# Fitting a helical minibinder to an NlpC/P60 protein

The starting design is a 64-residue minibinder whose two helices, joined by a short loop, lie against an NlpC/P60 family protein from an Actinomycetes bacterium.

Target: MRRPLIAVVLACLFSPAAQARVAPPPAPKRRPARLAHRVVAFAKHQLGVRYRWGGISRRTGFDCSGLVYAAYRSIGRKVPHSTWGQMALGVRVRFPRLRPGDLVFTNGGGHVVLVVSRRAAIQAPHTGARVSYVSLRSLRGEMVAARRLLR

Starting binder: MTVEEFKRFFKEQRKEFRKAYKELRKEGLGGRKFFRILKKGFRDNQKEQRKHMKDFIKEERKKR

Predicted complex (target, then binder):
Amino acid sequence: MRRPLIAVVLACLFSPAAQARVAPPPAPKRRPARLAHRVVAFAKHQLGVRYRWGGISRRTGFDCSGLVYAAYRSIGRKVPHSTWGQMALGVRVRFPRLRPGDLVFTNGGGHVVLVVSRRAAIQAPHTGARVSYVSLRSLRGEMVAARRLLR
Amino acid sequence: MTVEEFKRFFKEQRKEFRKAYKELRKEGLGGRKFFRILKKGFRDNQKEQRKHMKDFIKEERKKR
């Protein structure tokens, strides 16, 4: 076969066709998507960090809304350290239209996760656990709200 | 986190919940059932947070 397993990763990240052939995007219209990817990148860097009730930093650990607080702070956006305060921000999003950077609220509004792709979110789940991925499909029946803060 | 910080946390949580409730009603989101679920979720979450506070105080006493 023409490509080793390493090439599969390179094809996903460094595909010349996807990167080289794209016409320059209209720069101002794409700023919210770039900010959303920065929020997601921040959250991915926190994978494995300990859950800590009341936590808002890598050093102390995160709780669920604390991870969101820190991720949005990383792009200069202040949000309250509270699922309830975060739920009141931005605009409503329906489940099929979830995008990276969106917030999904579960457990009656007491829990929040940060969407990182069409299929996955990152969360700080509970005491004894660490920042980790969670399937959006697994949350679909528990979702009480979803909000988009960047627009 | 001190006991005073916990007390402030609970007051701030109630304030943020009221704000969220008002904003979601203004947007016309959900019906009576949705807001009933949200109120229940808030009460349950407050219960869990108070349990964490009790556990925290218990742990602080062990450090003497």
């Amino acid at each position: 076969m023409r490509r080793p397993l390493i090439a599969v990763v390179l094809a996903c990240l460094f595909s010349p066709a996807a990167q080289a052939r794209v016409a320059p995007p209209p720069a101002p219209k794409r700023r919210p998507a770039r900010l959303a990817h920065r929020v997601v990148a921040f959250a991915k860097h926190q994978l494995g960090v300990r859950y800590r009730w009341g936590g808002i930093s890598r050093r102390t650990g995160f709780d669920c809304s604390g991870l969101v607080y820190a991720a949005y702070r990383s792009i200069g956006r202040k949000v309250p350290h509270s699922t309830w305060g975060q739920m009141a921000l931005g605009v409503r999003v329906r489940f099929p239209r979830l995008r990276p950077g969106d917030l999904v609220f579960t457990n009656g509004g007491g829990h929040v996760v940060l969407v990182v792709s069409r299929r996955a979110a990152i969360q700080a789940p509970h005491t004894g656990a660490r920042v980790s991925y969670v399937s959006l499909r697994s949350l679909r029946g528990e979702m009480v709200a979803a909000r988009r803060l960047l627009r | 986190m001190t006991v005073e910080e916990f007390k402030r946390f609970f007051k701030e949580q109630r304030k943020e919940f009221r704000k969220a409730y008002k904003e979601l009603r203004k947007e016309g989101l959900g019906g009576r059932k949705f807001f009933r679920i949200l109120k229940k979720g808030f009460r349950d979450n407050q219960k869990e947070q108070r349990k964490h506070m009790k556990d925290f105080i218990k742990e602080e006493r062990k450090k003497r």

Two target tryptophans organize the interface. W53 is surrounded by binder M1, F6, F9, Q49 and H52, while W84 meets binder Q13, F17, A20, F42 and N45. Nearby, binder L24 and L38 rest against target M87, and binder E27 forms a salt bridge with target R147.

Nothing here is measured: all structures and effects on binding are computed. Each trial mutates the incumbent, the best binder design so far.

## Around the tryptophans and M87

Binder F56, on helix 2, has no lasting contact with the target. Is the F56Q variant predicted to retain, exceed or fall short of the incumbent's binding?

Result: It is predicted to retain it, and the incumbent stays. Q56 finds no steady partner either, which probably explains the tolerance. Elsewhere, binder N45 trades packing against target W84 for hydrogen bonds to target N107.

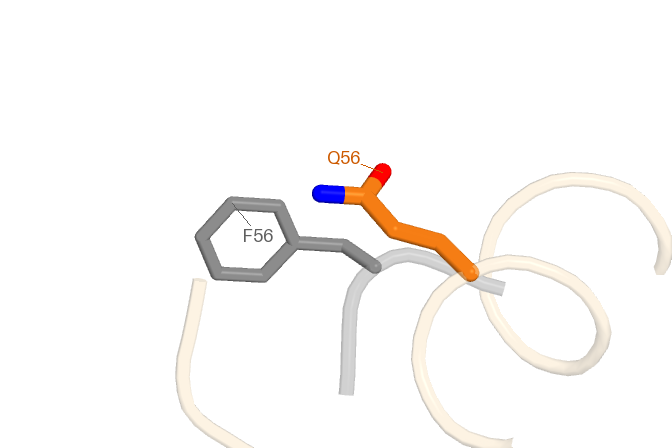
F56Q, with the old side chain gray and the new one orange; target residues, blue in other close-ups, are too distant to be drawn. These views use one predicted model apiece and draw its polar contacts as dashes; the text follows the consensus of the predictions, so the two can differ.

On helix 1, F9 lies against target W53, Q13 hydrogen-bonds to target W84, and E16 meets target S82 and G85. Would F9Y/Q13M/E16F be expected to raise or lower binding?

Result: Lower it, most likely by a lot. No reliable bound arrangement emerges. Placing greasy side chains against polar groups may be costly, but the mutations cannot be judged separately.

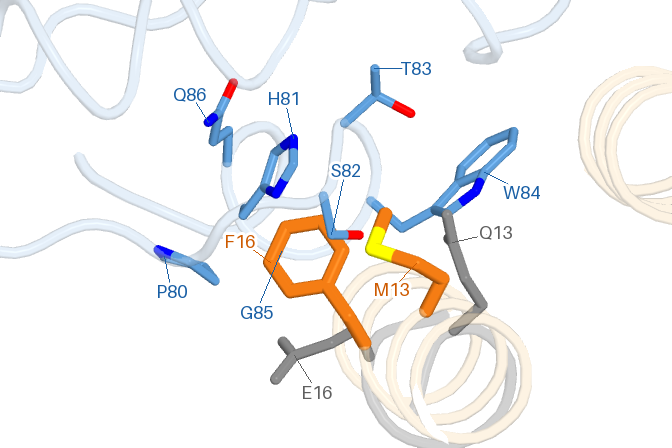
E16F and Q13M, overlaid on the earlier design's pose near target S82, W84 and G85.

Binder F17 contacts target W84, L24 contacts target M87, and Q49 both touches and hydrogen-bonds to target W53. Would swapping the incumbent for F17I/L24H/Q49H improve predicted binding?

Result: No, a large predicted setback. The binder's placement becomes uncertain, perhaps because its fit to three separate hydrophobic side chains is disturbed at once.

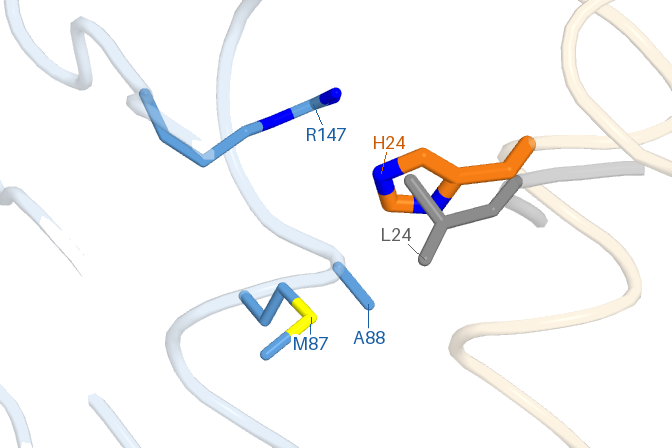
L24H, overlaid on the earlier pose beside target M87, A88 and R147.

Besides F17 on target W84 and Q49 on target W53, the binder sets L29 against target R92 and F34 lightly against target V144. Is F17L/L29P/F34E/Q49Y predicted to be a stronger binder or a weaker one?

Result: A much weaker one, by prediction, with no dependable pose. Proline could distort the loop, and glutamate may be poorly suited beside a valine, though neither effect is isolated.

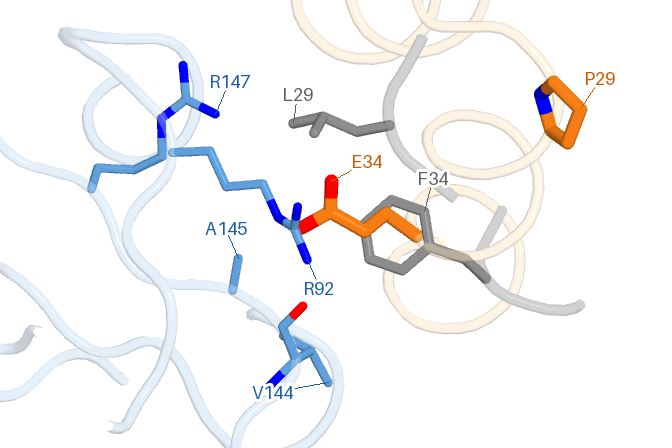
F34E and L29P, overlaid on the earlier pose near target R92, V144, A145 and R147.

## From A88 across to W53

Binder E23, on helix 1, only grazes target A88. If the incumbent acquires E23P, which way does modelled binding move?

Result: Upward, most likely, and E23P is carried forward. P23 makes no steady contact, but binder M1 gains packing with target G54, and F9 with target G54 and H81. Proline tends to bend helices, so it may reseat this one. Removing a negative charge could also matter.

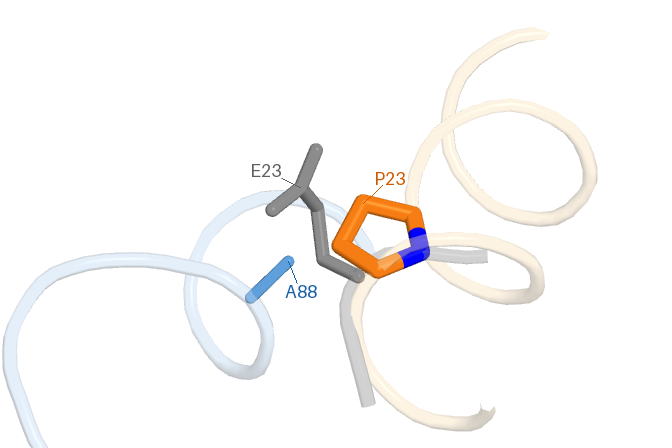
E23P beside target A88.

Binder E16 meets target S82 and G85, F17 meets target W84, F34 brushes target V144, and L38 rests on target M87. Is E16K/F17Y/F34L/L38Y predicted to favor or disfavor binding?

Result: It strongly disfavors predicted binding, and the complex cannot be modelled with confidence. The two tyrosines may bring too much bulk and polarity into a hydrophobic region, alongside a charge reversal at binder position 16.

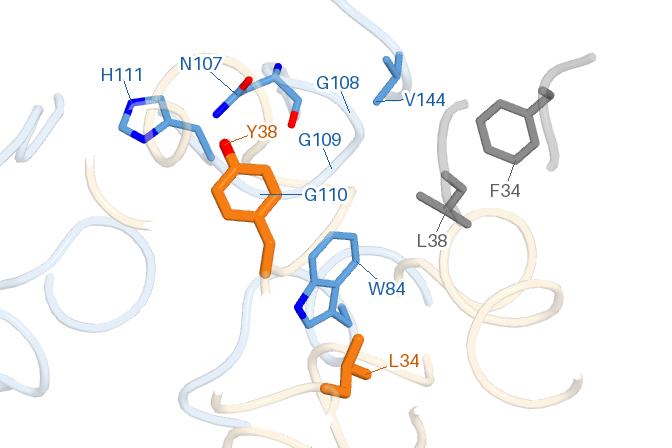
L38Y and F34L, overlaid on the earlier pose near target W84, G108, G110 and V144.

Binder F9 now touches target W53, G54 and H81. F17 sits on target W84, F34 skims target V144, and F56 has no regular partner. Should F9M/F17L/F34H/F56Y retain, exceed or fall short of the incumbent's predicted binding?

Result: It is predicted to fall far short, leaving no trustworthy pose. Losing an aromatic ring beside each target tryptophan is one plausible cause.

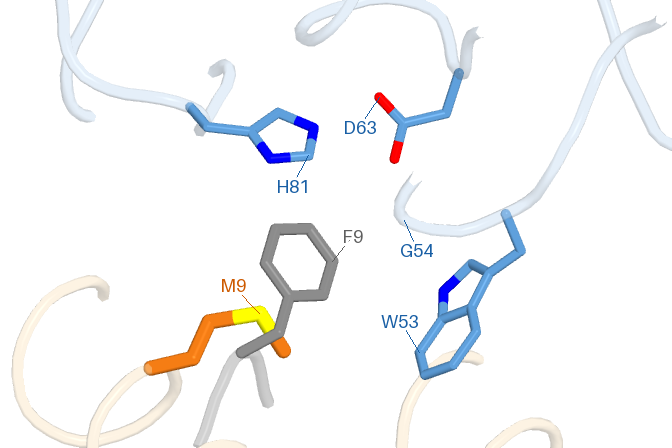
F9M among target W53, G54, D63 and H81.

Binder H52, on helix 2, now makes only glancing contact with target W53 and T127. Would H52E be expected to raise or lower binding?

Result: Lower it, most likely, so the incumbent stays. E52 still grazes target W53 but no longer T127, and binder N45 loses its packing against target W84. That packing also disappears with F56Q at no apparent cost, so the contacts do not clearly explain the decline.

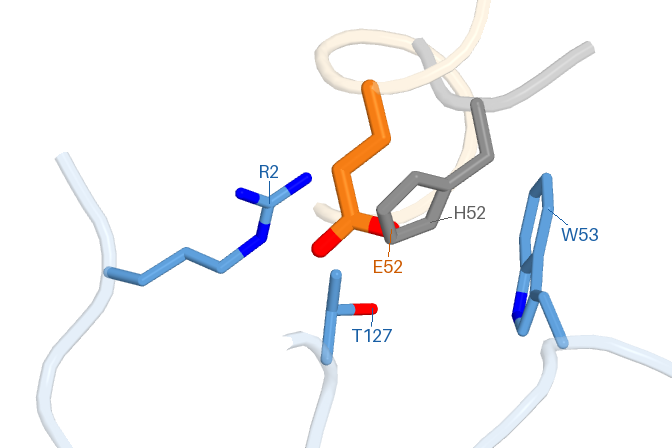
H52E with target R2, W53 and T127.

Binder F6, early in helix 1, leans on target W53. Would adopting F6Y improve predicted binding?

Result: No, the prediction is a lateral change, and F6 stays. Tyrosine keeps the same contact, suggesting that its extra hydroxyl neither helps nor interferes.

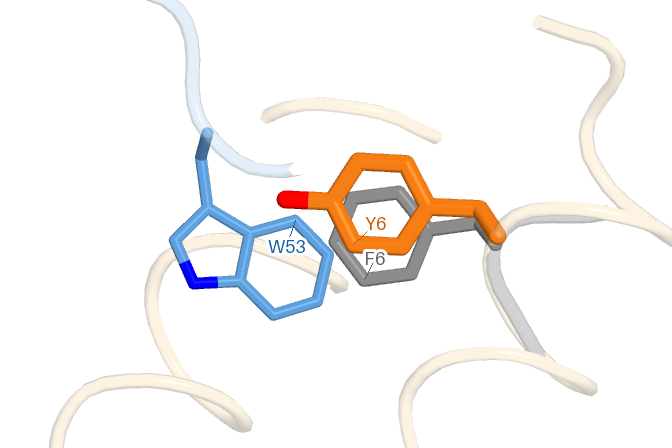
F6Y against target W53.

## The R92 and R147 edge and its neighbors

Binder E27 pairs with target R147, while F6 touches target W53, E16 touches target S82 and G85, and F42 touches target W84. Is F6I/E16A/E27D/F42N expected to be a stronger binder or a weaker one?

Result: A far weaker one is expected, with no clear bound position. Replacing a large ring with a small polar amide beside target W84 is a reasonable suspect, although the other mutations may contribute.

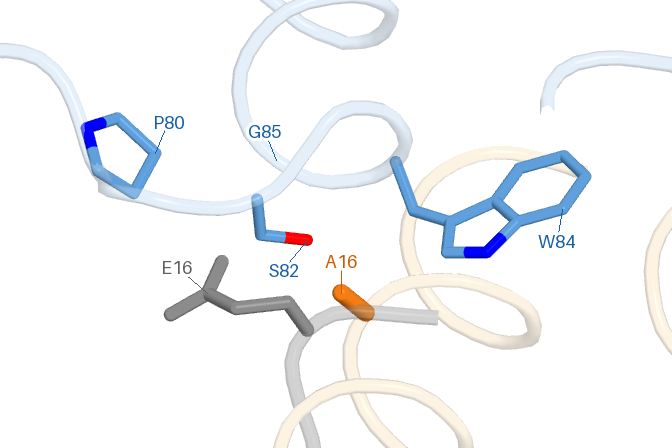
E16A near target P80, S82, W84 and G85.

Binder F6, L29 and L38 lie against target W53, R92 and M87, respectively. If the incumbent acquires F6L/L29T/L38Q, where does predicted binding go?

Result: Sharply downward, most likely. The binder has no convincing placement. Threonine and glutamine may be too polar to replace leucines against methionine and the hydrocarbon stem of arginine.

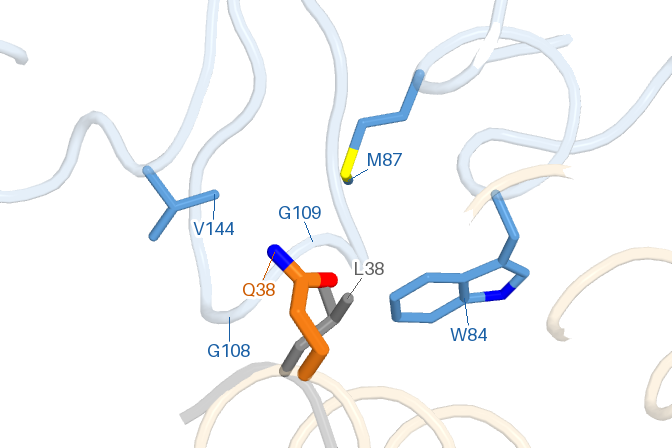
L38Q, overlaid on the earlier pose near target W84, M87 and V144.

Binder P23 and F56 lack steady contacts, while E27 holds the salt bridge to target R147. Does P23R/E27D/F56Q favor or disfavor computed binding?

Result: It strongly favors computed binding, and the variant becomes the incumbent. R23 lies against target A88 and hydrogen-bonds to the backbone of target A88 and G90, despite the like charge of target R147 nearby. D27 keeps the salt bridge, and Q56 brushes target R52 and W53.

Binder E16 gains packing with target W84, A20 with target M87, and N45 adds a hydrogen bond to target W84. Binder F6 leaves target W53, while M1 and F9 leave target G54. Arginine's reach to backbone oxygens offers a plausible explanation, but credit belongs to the combination.

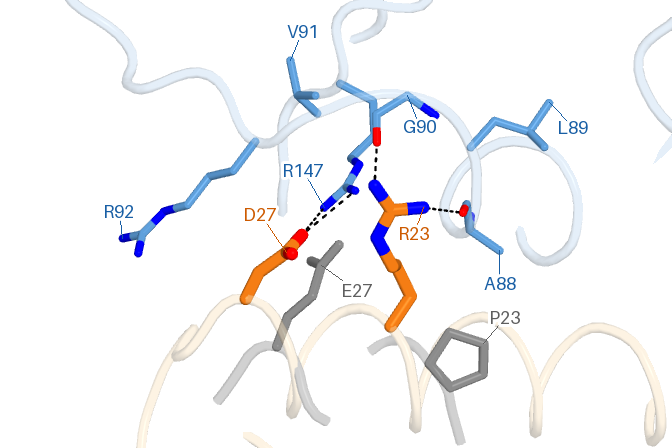
P23R and E27D beside target A88, G90, R92 and R147.

Binder R23 now engages target A88 and G90, and D27 pairs with target R147. Q13 lightly touches target H81, S82 and W84, as L38 does target W84, M87, G108 and V144. Is Q13A/R23M/D27W/L38F predicted to retain, exceed or fall short of the incumbent's binding?

Result: It falls far short in the prediction, and its pose is unreliable. The new side chains cannot reproduce arginine's hydrogen bonds or aspartate's salt bridge, which probably contributes.

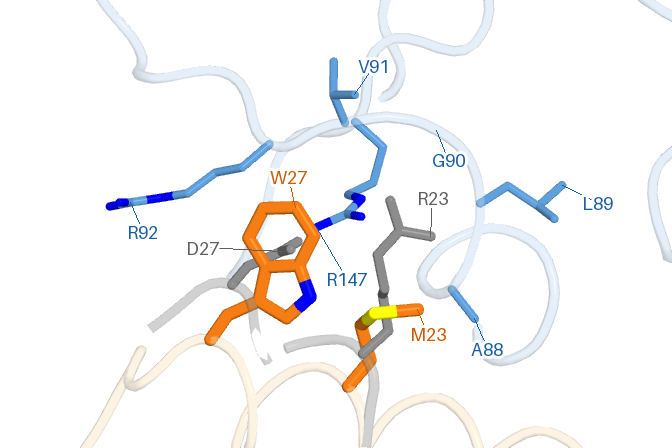
R23M and D27W beside target A88, G90, R92 and R147.

## Along the W84 and W53 face

Binder F9 and H52 both rest on target W53, and K19 grazes target A88. N45 hydrogen-bonds to target W84 and fits against it and target G110. Would F9L/K19A/N45D/H52E be expected to raise or lower binding?

Result: Raise it, most likely, and all four mutations are carried forward. Each keeps its predecessor's contacts, and E52 adds a hydrogen bond to target Y51. Binder M1, Q13 and L24 gain packing with target W53, S82 and A145, respectively, while binder A20 loses it with target W84.

Carboxylates accept hydrogen bonds well, which may suit the tryptophan NH and tyrosine hydroxyl. H52E alone is unfavorable in an earlier incumbent, so either its value depends on context or its companions outweigh it.

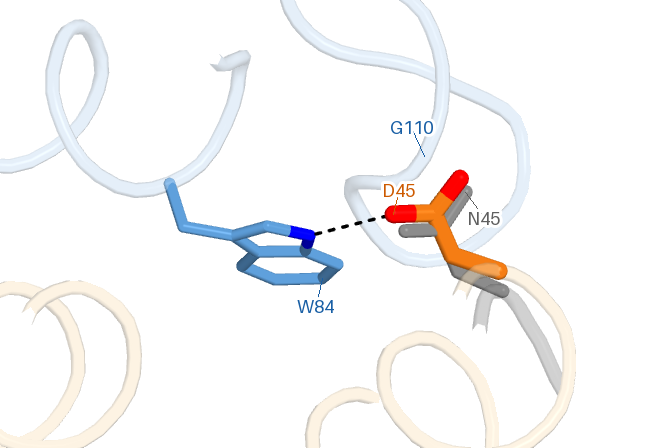
N45D with target W84 and G110.

Binder F17 and F42 contact target W84, and D27 and L29 contact target R92. D27 also makes a backbone hydrogen bond to that arginine and a salt bridge to target R147. Would switching to F17L/D27A/L29A/F42W improve predicted binding?

Result: No, a major predicted setback, without a credible pose. The alanines presumably give up contacts at the arginine edge, while the other mutations reshape the fit around target W84.

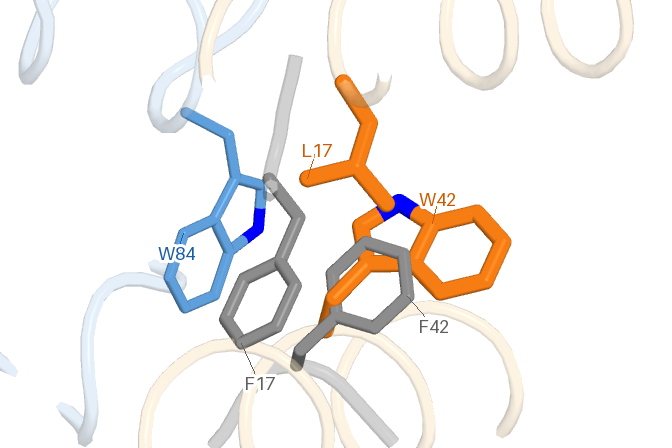
F17L and F42W around target W84.

Binder F17 meets target W84, and A20 meets target M87. Q49 and E52 both lie against target W53, hydrogen-bonding to it and to target Y51, respectively. Is F17W/A20V/Q49A/E52L modelled as a stronger binder or a weaker one?

Result: It is modelled as much weaker, with its position unresolved. Larger side chains may crowd target W84 and M87, and neither alanine nor leucine can supply the side-chain hydrogen bonds.

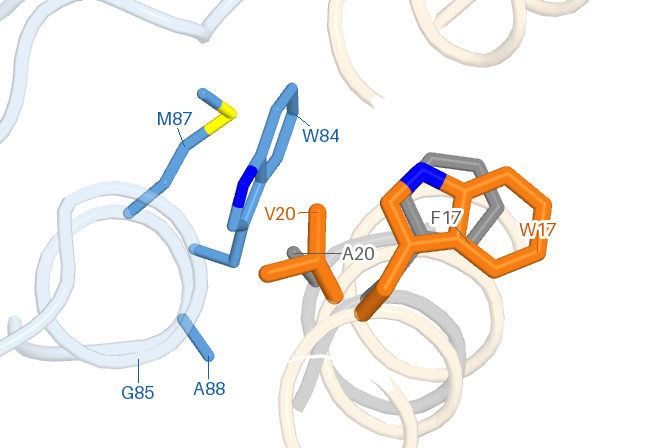
A20V and F17W near target W84, G85, M87 and A88.

## The interface as a whole

The best design carries F9L/K19A/E23R/E27D/N45D/H52E/F56Q relative to the start. It is predicted to bind far better, with a confidently modelled interface.

Final binder: MTVEEFKRLFKEQRKEFRAAYKRLRKDGLGGRKFFRILKKGFRDDQKEQRKEMKDQIKEERKKR

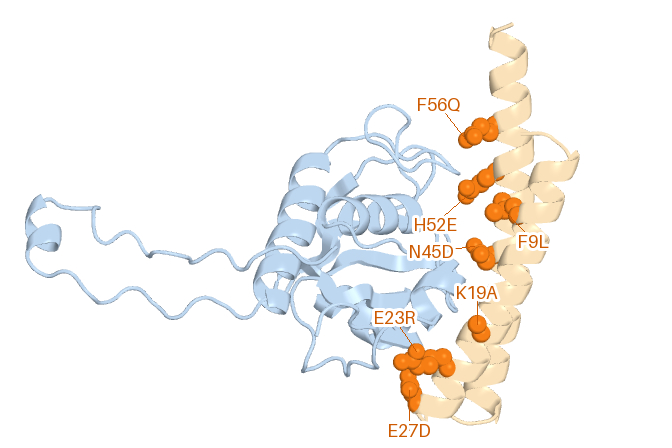
The final complex, with the target pale blue, the binder pale orange and side chains that differ from the start as orange spheres.

Around target W84 and M87, the predictions favor a hydrophobic center of binder F17, F42, L24 and L38, with a small A20 and a hydrogen-bond acceptor at position 45. Every variant replacing one of those hydrophobic residues fares much worse, though always with other mutations present.

Near target W53, they favor hydrophobic packing from binder M1, L9 and M53, bordered by polar partners. Binder Q49 hydrogen-bonds to that tryptophan, Q56 to its backbone and E52 to target Y51, while binder E60 forms a salt bridge with target R52. Binder position 9 need not be aromatic.

At the arginine edge, they favor binder R23 reaching the target backbone, an acid at position 27 facing target R147, and L29 against target R92. Overall, the predictions favor preserving these pairings and avoiding combinations that remove them, resize the central hydrophobic side chains or make them polar.